Interviewer: What is the target, and where does the binder sit?

Designer: It is the mitotic checkpoint protein Bub3, from a Mucoromycota fungus. A 70-residue minibinder pairs its first strand with a target strand and lays its second helix across the adjoining sheet. All structures and binding effects here are computed, not measured.

Interviewer: The target sequence is: MAERLVFIYDLRNMKETLQRRESSLKYQTRMVRCMRDGLGYASSSIEGRVAVEFFDPSAESQAKKYAFKCHRKQIDGVETIYPVNALAYHPIHGTFASGGSDGGVTLWDGFNKKRLRQYNPYPTSISSLSWSCDGKTLAVASSYTFDEGEKDHPPDQIFLRSISDQEARPKTLPPSSASSAALGK

The starting binder is: NDEDEDYLRVTLAPDDDGNLYPVGLEILDGDISEEEVREVLEENSDKSLEEKIEALAEFFEDYMEREREQ

Folding the sequences together gives this model.
């Protein structure tokens, strides 16, 4: 249980923990990334899950947190579950990409809790993802993460992929984001 | 449709020190300078793979800025 703690810091005072909380994920956390608006973060696990959490400790805010399964395949009748190694928030829309040891990259709409797009898998594990500042390019690192131990594997590769605005934006705005829609986007 | 489109692919291999260097470079769309991409990777040769892709994403944005100003 102690290994499931999340420590939250104020960047102005890194000597002291601002908050301590228990992770919503049951298994070892692989990656954590803050939302663009600073209100929360996404975290991922070695067991094919992503959790979306919020910094505000109020009961109202904490009721919005959730988790979901991803990066899982049926292989020979057995559910194979892959680590989610990479998360990256879109710099404009607040949607995000996840990358797993299945070689998959998936775009998610955190507002509507929906998958936006799933790409054809890359040659091996996704080890890292990064968006250009304009959100039009997603950089993908494909590198074997040794989840299956020492074995023959594809070489390390980097891919740059064009992502259209339509592809990366939320499909519909939730009612609670009506004030966000007033931003004229 | 452009849903399967990668426009740059870099294949890397370790040198004697374990730093990843480009051994293959494919530009599939656009007029990106191969020489400039190699330069970004060489300038970041001792960096992690994550840092390398961050540098490439930044280069691409800076490259577009320069193109607009010309």
């Amino acid at each position: 249980m102690a290994e499931r703690l999340v420590f939250i810091y104020d960047l102005r005072n890194m000597k002291e923990t601002l908050q301590r909380r228990e992770s919503s994920l049951k298994y070892q956390t692989r990656m954590v990334r803050c939302m663009r608006d600073g209100l929360g973060y996404a975290s991922s696990s070695i067991e094919g899950r992503v959790a979306v959490e919020f910094f505000d400790p109020s009961a109202e805010s904490q009721a919005k947190k959730y988790a979901f399964k991803c990066h899982r395949k049926q292989i020979d009748g057995v559910e194979t579950i892959y680590p989610v190694n990479a998360l990256a928030y879109h710099p404009i829309h607040g949607t995000f990409a996840s990358g797993g040891s299945d070689g998959g990259v998936t775009l998610w709409d955190g507002f509507n809790k929906k998958r936006l797009r799933q790409y054809n898998p890359y040659p091996t594990s996704i080890s890292s993802l990064s968006w250009s500042c304009d959100g039009k390019t997603l950089a993908v690192a494909s590198s074997y993460t040794f989840d299956e131990g020492e074995k023959d594997h594809p070489p390390d590769q980097i891919f740059l992929r064009s992502i259209s605005d339509q592809e990366a934006r939320p499909k519909t705005l939730p009612p609670s984001s009506a004030s966000s829609a007033a931003l004229g986007k | 449709n452009d849903e399967d489109e990668d426009y740059l692919r870099v294949t890397l291999a370790p040198d004697d020190d374990g730093n990843l260097y480009p051994v293959g470079l494919e530009i599939l769309d656009g007029d990106i300078s191969e020489e400039e991409v190699r330069e970004v990777l060489e300038e970041n040769s001792d960096k992690s793979l994550e840092e390398k892709i961050e540098a490439l994403a930044e280069f691409f944005e800076d490259y577009m800025e320069r193109e607009r100003e010309q």

The first variant combines E5Y and L12A. Binder loop residue Glu5 grazes target Arg161 and Ser162, while strand residue Leu12 pairs its backbone with target Asp156 and rests against it and Ile158. Which way does binding move?

Designer: Sharply downward, by prediction, with no reliable placement of the binder. Alanine may remove needed hydrophobic packing, but either change could be responsible.

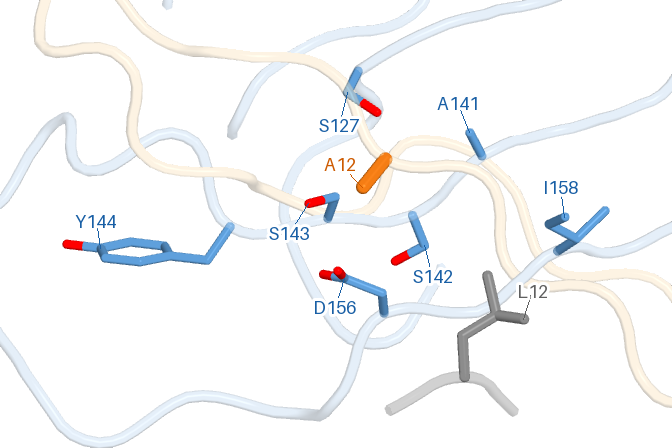
L12A overlaid on the earlier pose, with the old side chain gray, the new one orange and target residues, including Asp156 and Ile158, blue. These views use one predicted model apiece and draw its polar contacts as dashes; some don't hold up in repeat predictions, and the text doesn't count them.

Interviewer: R9E alters a binder strand arginine lying against target Phe159. How does it compare with the running best?

Designer: It is predicted to bind far more weakly, without a dependable pose. Arginine's flat, positive end suits an aromatic ring, and glutamate is probably a poor substitute.

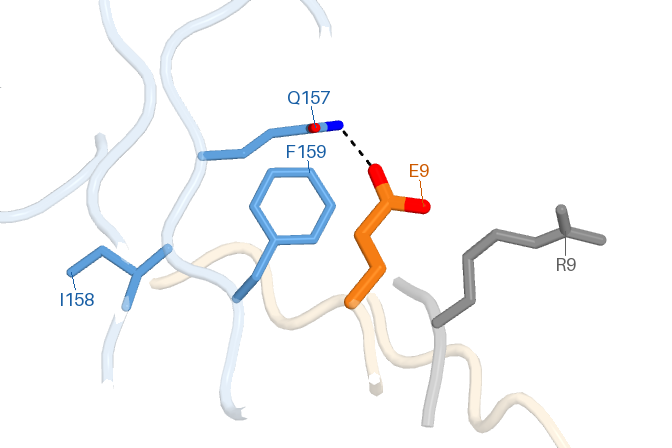
R9E beside target Gln157, Ile158 and Phe159.

Interviewer: On the binder helix, Leu56 touches target Ile158 and Phe60 touches target Leu160. Do L56Y and F60Y improve affinity?

Designer: No, predicted affinity is steady, so the starting design stays. The binder shifts and neither tyrosine holds a lasting contact. New contacts elsewhere, such as binder Arg9 against target Gln157, may compensate.

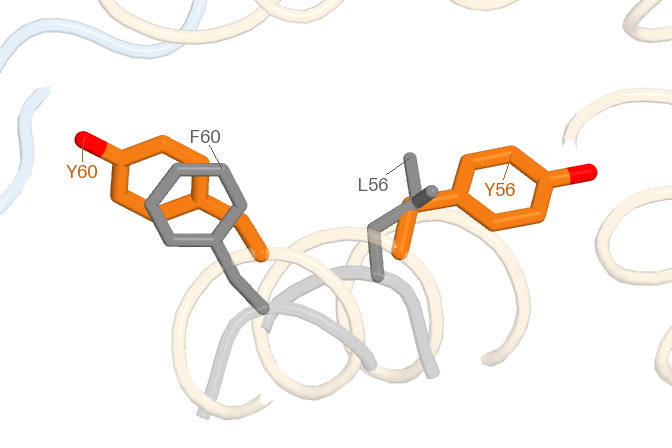
L56Y and F60Y, with the old binder overlaid on the new pose and no target residue near enough to draw.

Interviewer: Next come L12I and E61D. Binder Leu12 meets target Asp156 and Ile158, and helix residue Glu61 hydrogen-bonds to target Cys133's backbone. Is this bad news?

Designer: Yes, modelled binding suffers. Ile12 keeps leucine's contacts, but Asp61 leaves target Cys133 for Ser132 and Thr137 and sits near Asp134. Shorter reach and charge repulsion may hurt, though isoleucine could contribute too.

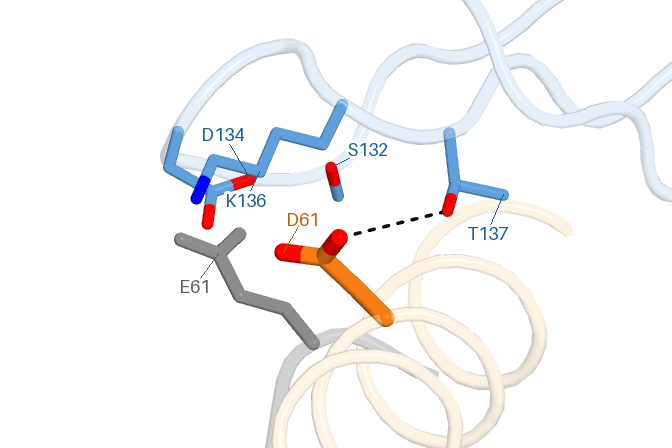
E61D near target Ser132, Asp134 and Thr137, with the old binder overlaid on the new pose.

Interviewer: Binder strand residue Thr11 touches target Pro155 and Gln157, hydrogen-bonding to the latter. Estimate the effect of T11S.

Designer: It is expected to impair binding. Serine keeps the hydrogen bond but loses the packing, suggesting that threonine's methyl group matters.

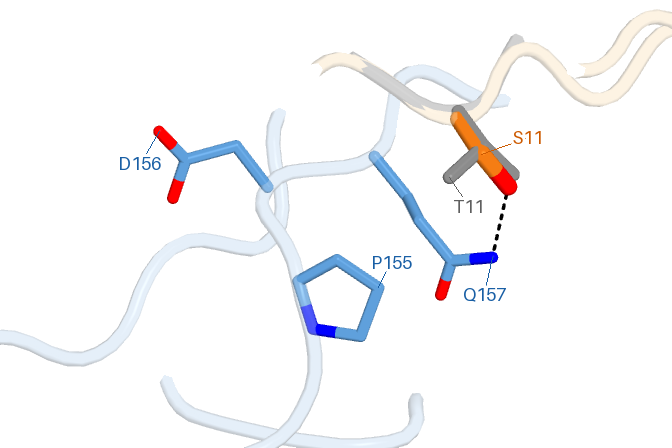
T11S beside target Pro155, Asp156 and Gln157.

Interviewer: Binder helix residue Ile53 covers target Ser128, Leu129, Ser130, Ala139, Ala141 and Ile158. Does I53V weaken or strengthen binding?

Designer: Neither, in the prediction, and isoleucine stays. The smaller valine still reaches both alanines and Ile158, so this hydrophobic patch may be the part that counts.

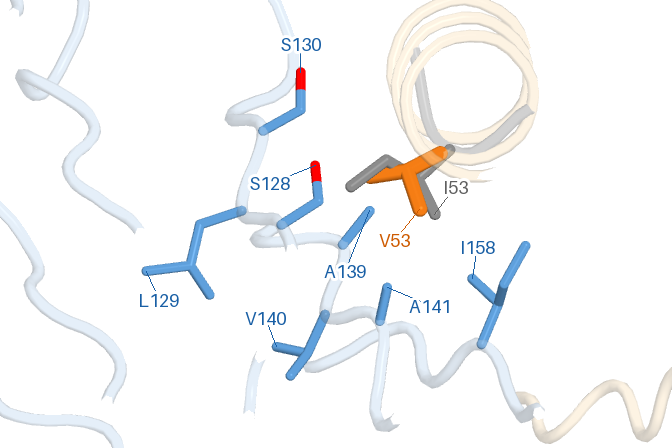
I53V among target Ser128, Ser130, Ala139, Ala141 and Ile158.

Interviewer: Now L12I comes alone, at the leucine against target Asp156 and Ile158. In which direction does it push binding?

Designer: Predicted binding falls steeply, and no trustworthy pose emerges. Branching nearer the backbone might fit poorly, yet isoleucine keeps its contacts when paired with E61D, so the size of this drop is unexplained.

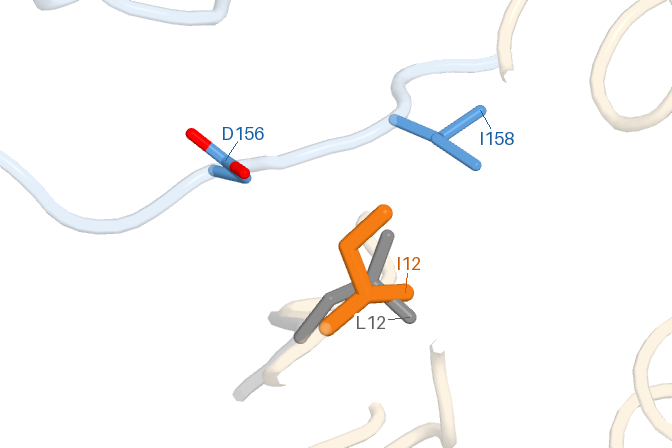
L12I beside target Asp156 and Ile158.

Interviewer: Binder strand residue Tyr7 hydrogen-bonds to target Thr137 and lies along Leu160, Arg161 and Ser162. How does Y7A compare with the running best?

Designer: It is predicted to bind more tightly and becomes the running best. Ala7 retains only the backbone hydrogen bond to target Leu160, while binder Glu61 gains contact with target Ser132. Removing the ring may let the helix settle, though the contacts don't establish that.

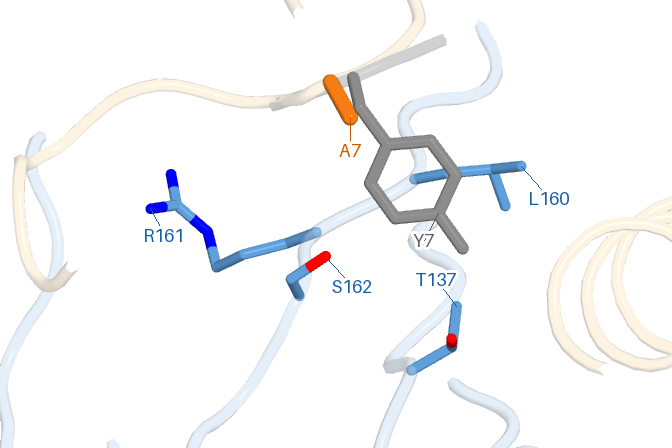
Y7A near target Thr137, Leu160, Arg161 and Ser162.

Interviewer: Binder loop residue Asp6 touches target Tyr122 and Phe159 and forms a salt bridge with Arg161. On the helix, Ala57 touches target Ser132. Do D6I and A57L improve affinity?

Designer: No, computed affinity holds level, and the pair is set aside. Ile6 leans on target Phe159 and Arg161, and Leu57 adds target Ser130, Thr137 and Ala139. Losses elsewhere, including binder Glu50's salt bridge to target Arg33, may cancel any gain.

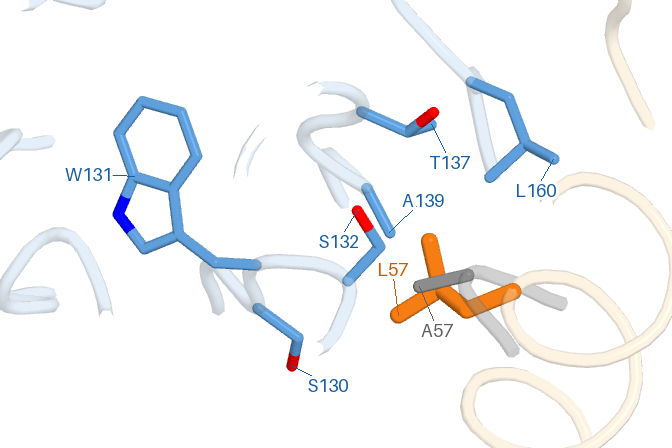
A57L among target Ser130, Ser132, Thr137 and Ala139.

Interviewer: Binder Glu5 now brushes target Arg161, and Glu61 lies along target Ser132, Cys133 and Asp134, hydrogen-bonding to the backbone there. Are E5G and E61D bad news?

Designer: Yes, predicted binding weakens. Gly5 makes little contact, and Asp61 loses those hydrogen bonds while staying near negative Asp134. That again casts suspicion on aspartate, although glycine could also loosen the loop.

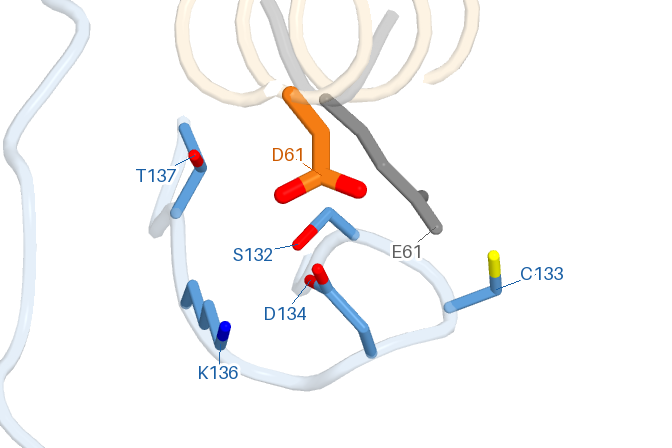
E61D beside target Ser132, Cys133 and Asp134.

Interviewer: D6I returns with E61M, replacing the binder acids beside target Arg161 and Asp134, respectively. What is your estimate?

Designer: Binding is expected to improve, and both join Y7A in the running best. Ile6 rests on target Phe159 and Arg161, Met61 spans target Ser132 to Asp134, and binder Glu5 gains a backbone hydrogen bond with target Ser162. Methionine plausibly offers reach without repulsion, but neither change is isolated.

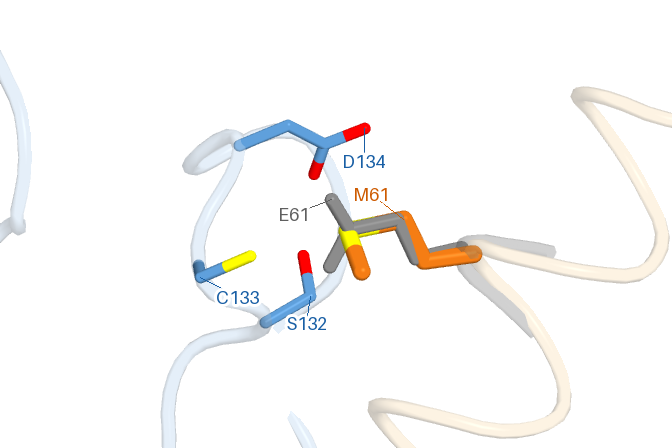
E61M beside target Ser132, Cys133 and Asp134.

Interviewer: Does A57L alone, at the helix alanine touching target Ser132, weaken or strengthen binding?

Designer: It weakens predicted binding. Leucine again adds target Ser130, Thr137 and Ala139, but binder Leu49, Glu50 and Ile53 lose their links to target Ala141, Arg33 and Ser128, respectively. The extra bulk probably levers that stretch of helix away.

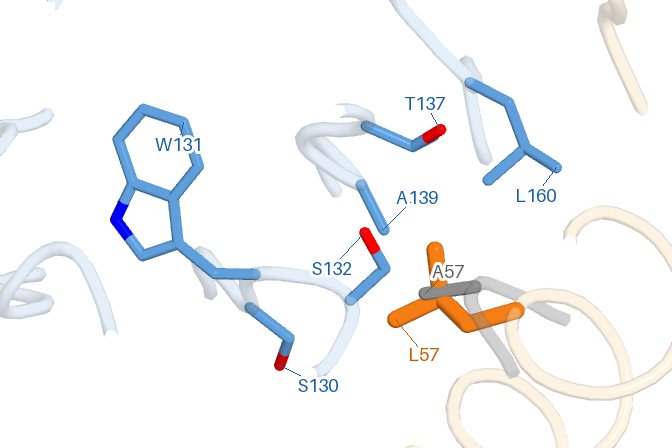
A57L near target Ser130, Ser132, Thr137 and Ala139.

Interviewer: Binder strand residue Leu8 pairs with and rests against target Leu160, and Phe60 meets target Thr137 and Leu160. Where do L8Y and F60L push binding?

Designer: Far downward, by prediction, leaving no convincing pose. Disturbed packing around Leu160 is a plausible cause, from either change or both.

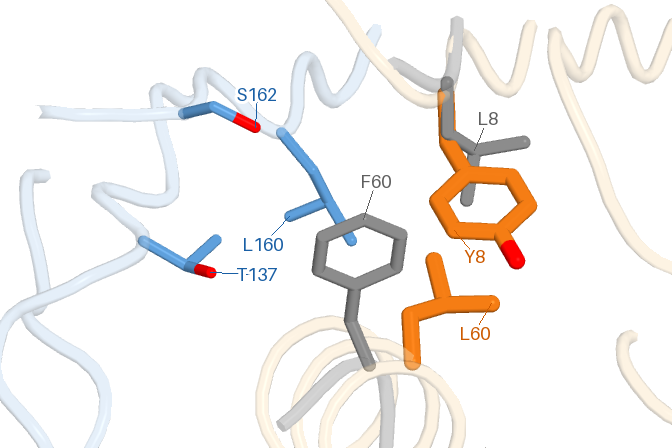
L8Y and F60L around target Thr137, Leu160 and Ser162.

Interviewer: E3D alters a binder loop residue with no lasting target contact, and F60H replaces that same ring beside target Thr137 and Leu160. How does this variant compare?

Designer: It binds more tightly in the prediction, and both changes carry forward. His60 keeps the packing and adds a hydrogen bond to Thr137, while Asp3 stays free. Binder Asp2 also gains a salt bridge with target Arg161, and binder Met64 reaches target Lys136. A polar ring may suit this spot, though E3D could contribute.

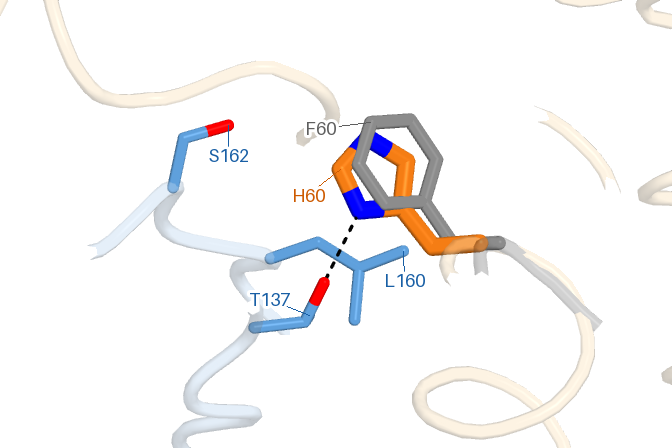
F60H beside target Thr137, Leu160 and Ser162.

Interviewer: Binder Glu5 now forms salt bridges with target Arg117 and Arg161, and Leu12 still meets target Asp156 and Ile158. Do E5Y and L12K improve affinity?

Designer: No, predicted affinity drops greatly, and the binder's placement becomes uncertain. Tyrosine cannot form those salt bridges, and lysine brings charge to a hydrophobic contact. Either could explain it.

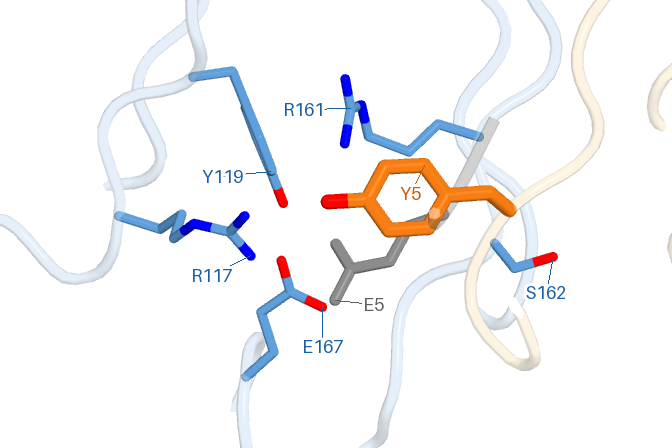
E5Y overlaid on the earlier pose, near target Arg117, Arg161 and Ser162.

Interviewer: On the binder helix, Glu50 pairs with target Arg33, and Met61 lies along target Ser132 to Asp134. Do E50Q and M61K weaken or strengthen binding?

Designer: Neither; modelled binding is steady and the running best stands. Gln50 trades the salt bridge for hydrogen bonds to target Ser128 and Leu129's backbone. Lys61 keeps methionine's contacts, probably because it is also long and flexible.

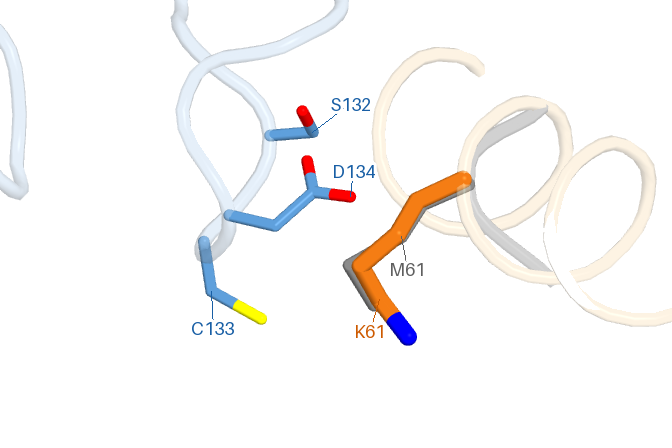
M61K beside target Ser132, Cys133 and Asp134.

Interviewer: Which design is best overall?

Designer: The one carrying E3D, D6I, Y7A, F60H and E61M, which is predicted to bind far better than the start. Its sequence is: NDDDEIALRVTLAPDDDGNLYPVGLEILDGDISEEEVREVLEENSDKSLEEKIEALAEFHMDYMEREREQ

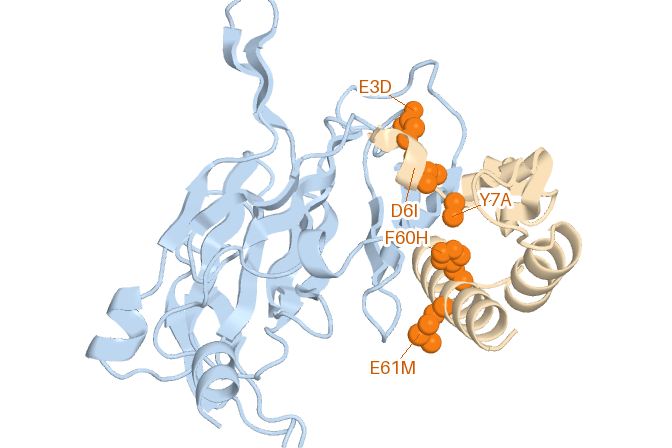
The final complex, with the target pale blue, the binder pale orange and side chains differing from the start as orange spheres.

Interviewer: What does this target want from a binder?

Designer: The predictions favor a strand whose backbone pairs with target Asp156, Ile158 and Leu160. Along it they prefer a small Ala7, Arg9 against target Phe159, Thr11 with its methyl group, and leucines at 8 and 12. In the preceding loop, the best design sets Ile6 on target Phe159 and offers Asp2 and Glu5 to target Arg117 and Arg161.

On the binder helix, they favor hydrophobic residues over target Ala141 and Ile158, with isoleucine or valine at 53, and a small Ala57. Evidence from paired changes points to histidine at 60 and a long, nonacidic side chain at 61.

They argue against an acid at binder position 9, serine at 11, replacing Leu12, bulk at 57 and, less certainly, aspartate at 61. Extra contacts alone are a poor guide: Y7A sheds them and improves predicted binding, while A57L adds them at its neighbours' expense.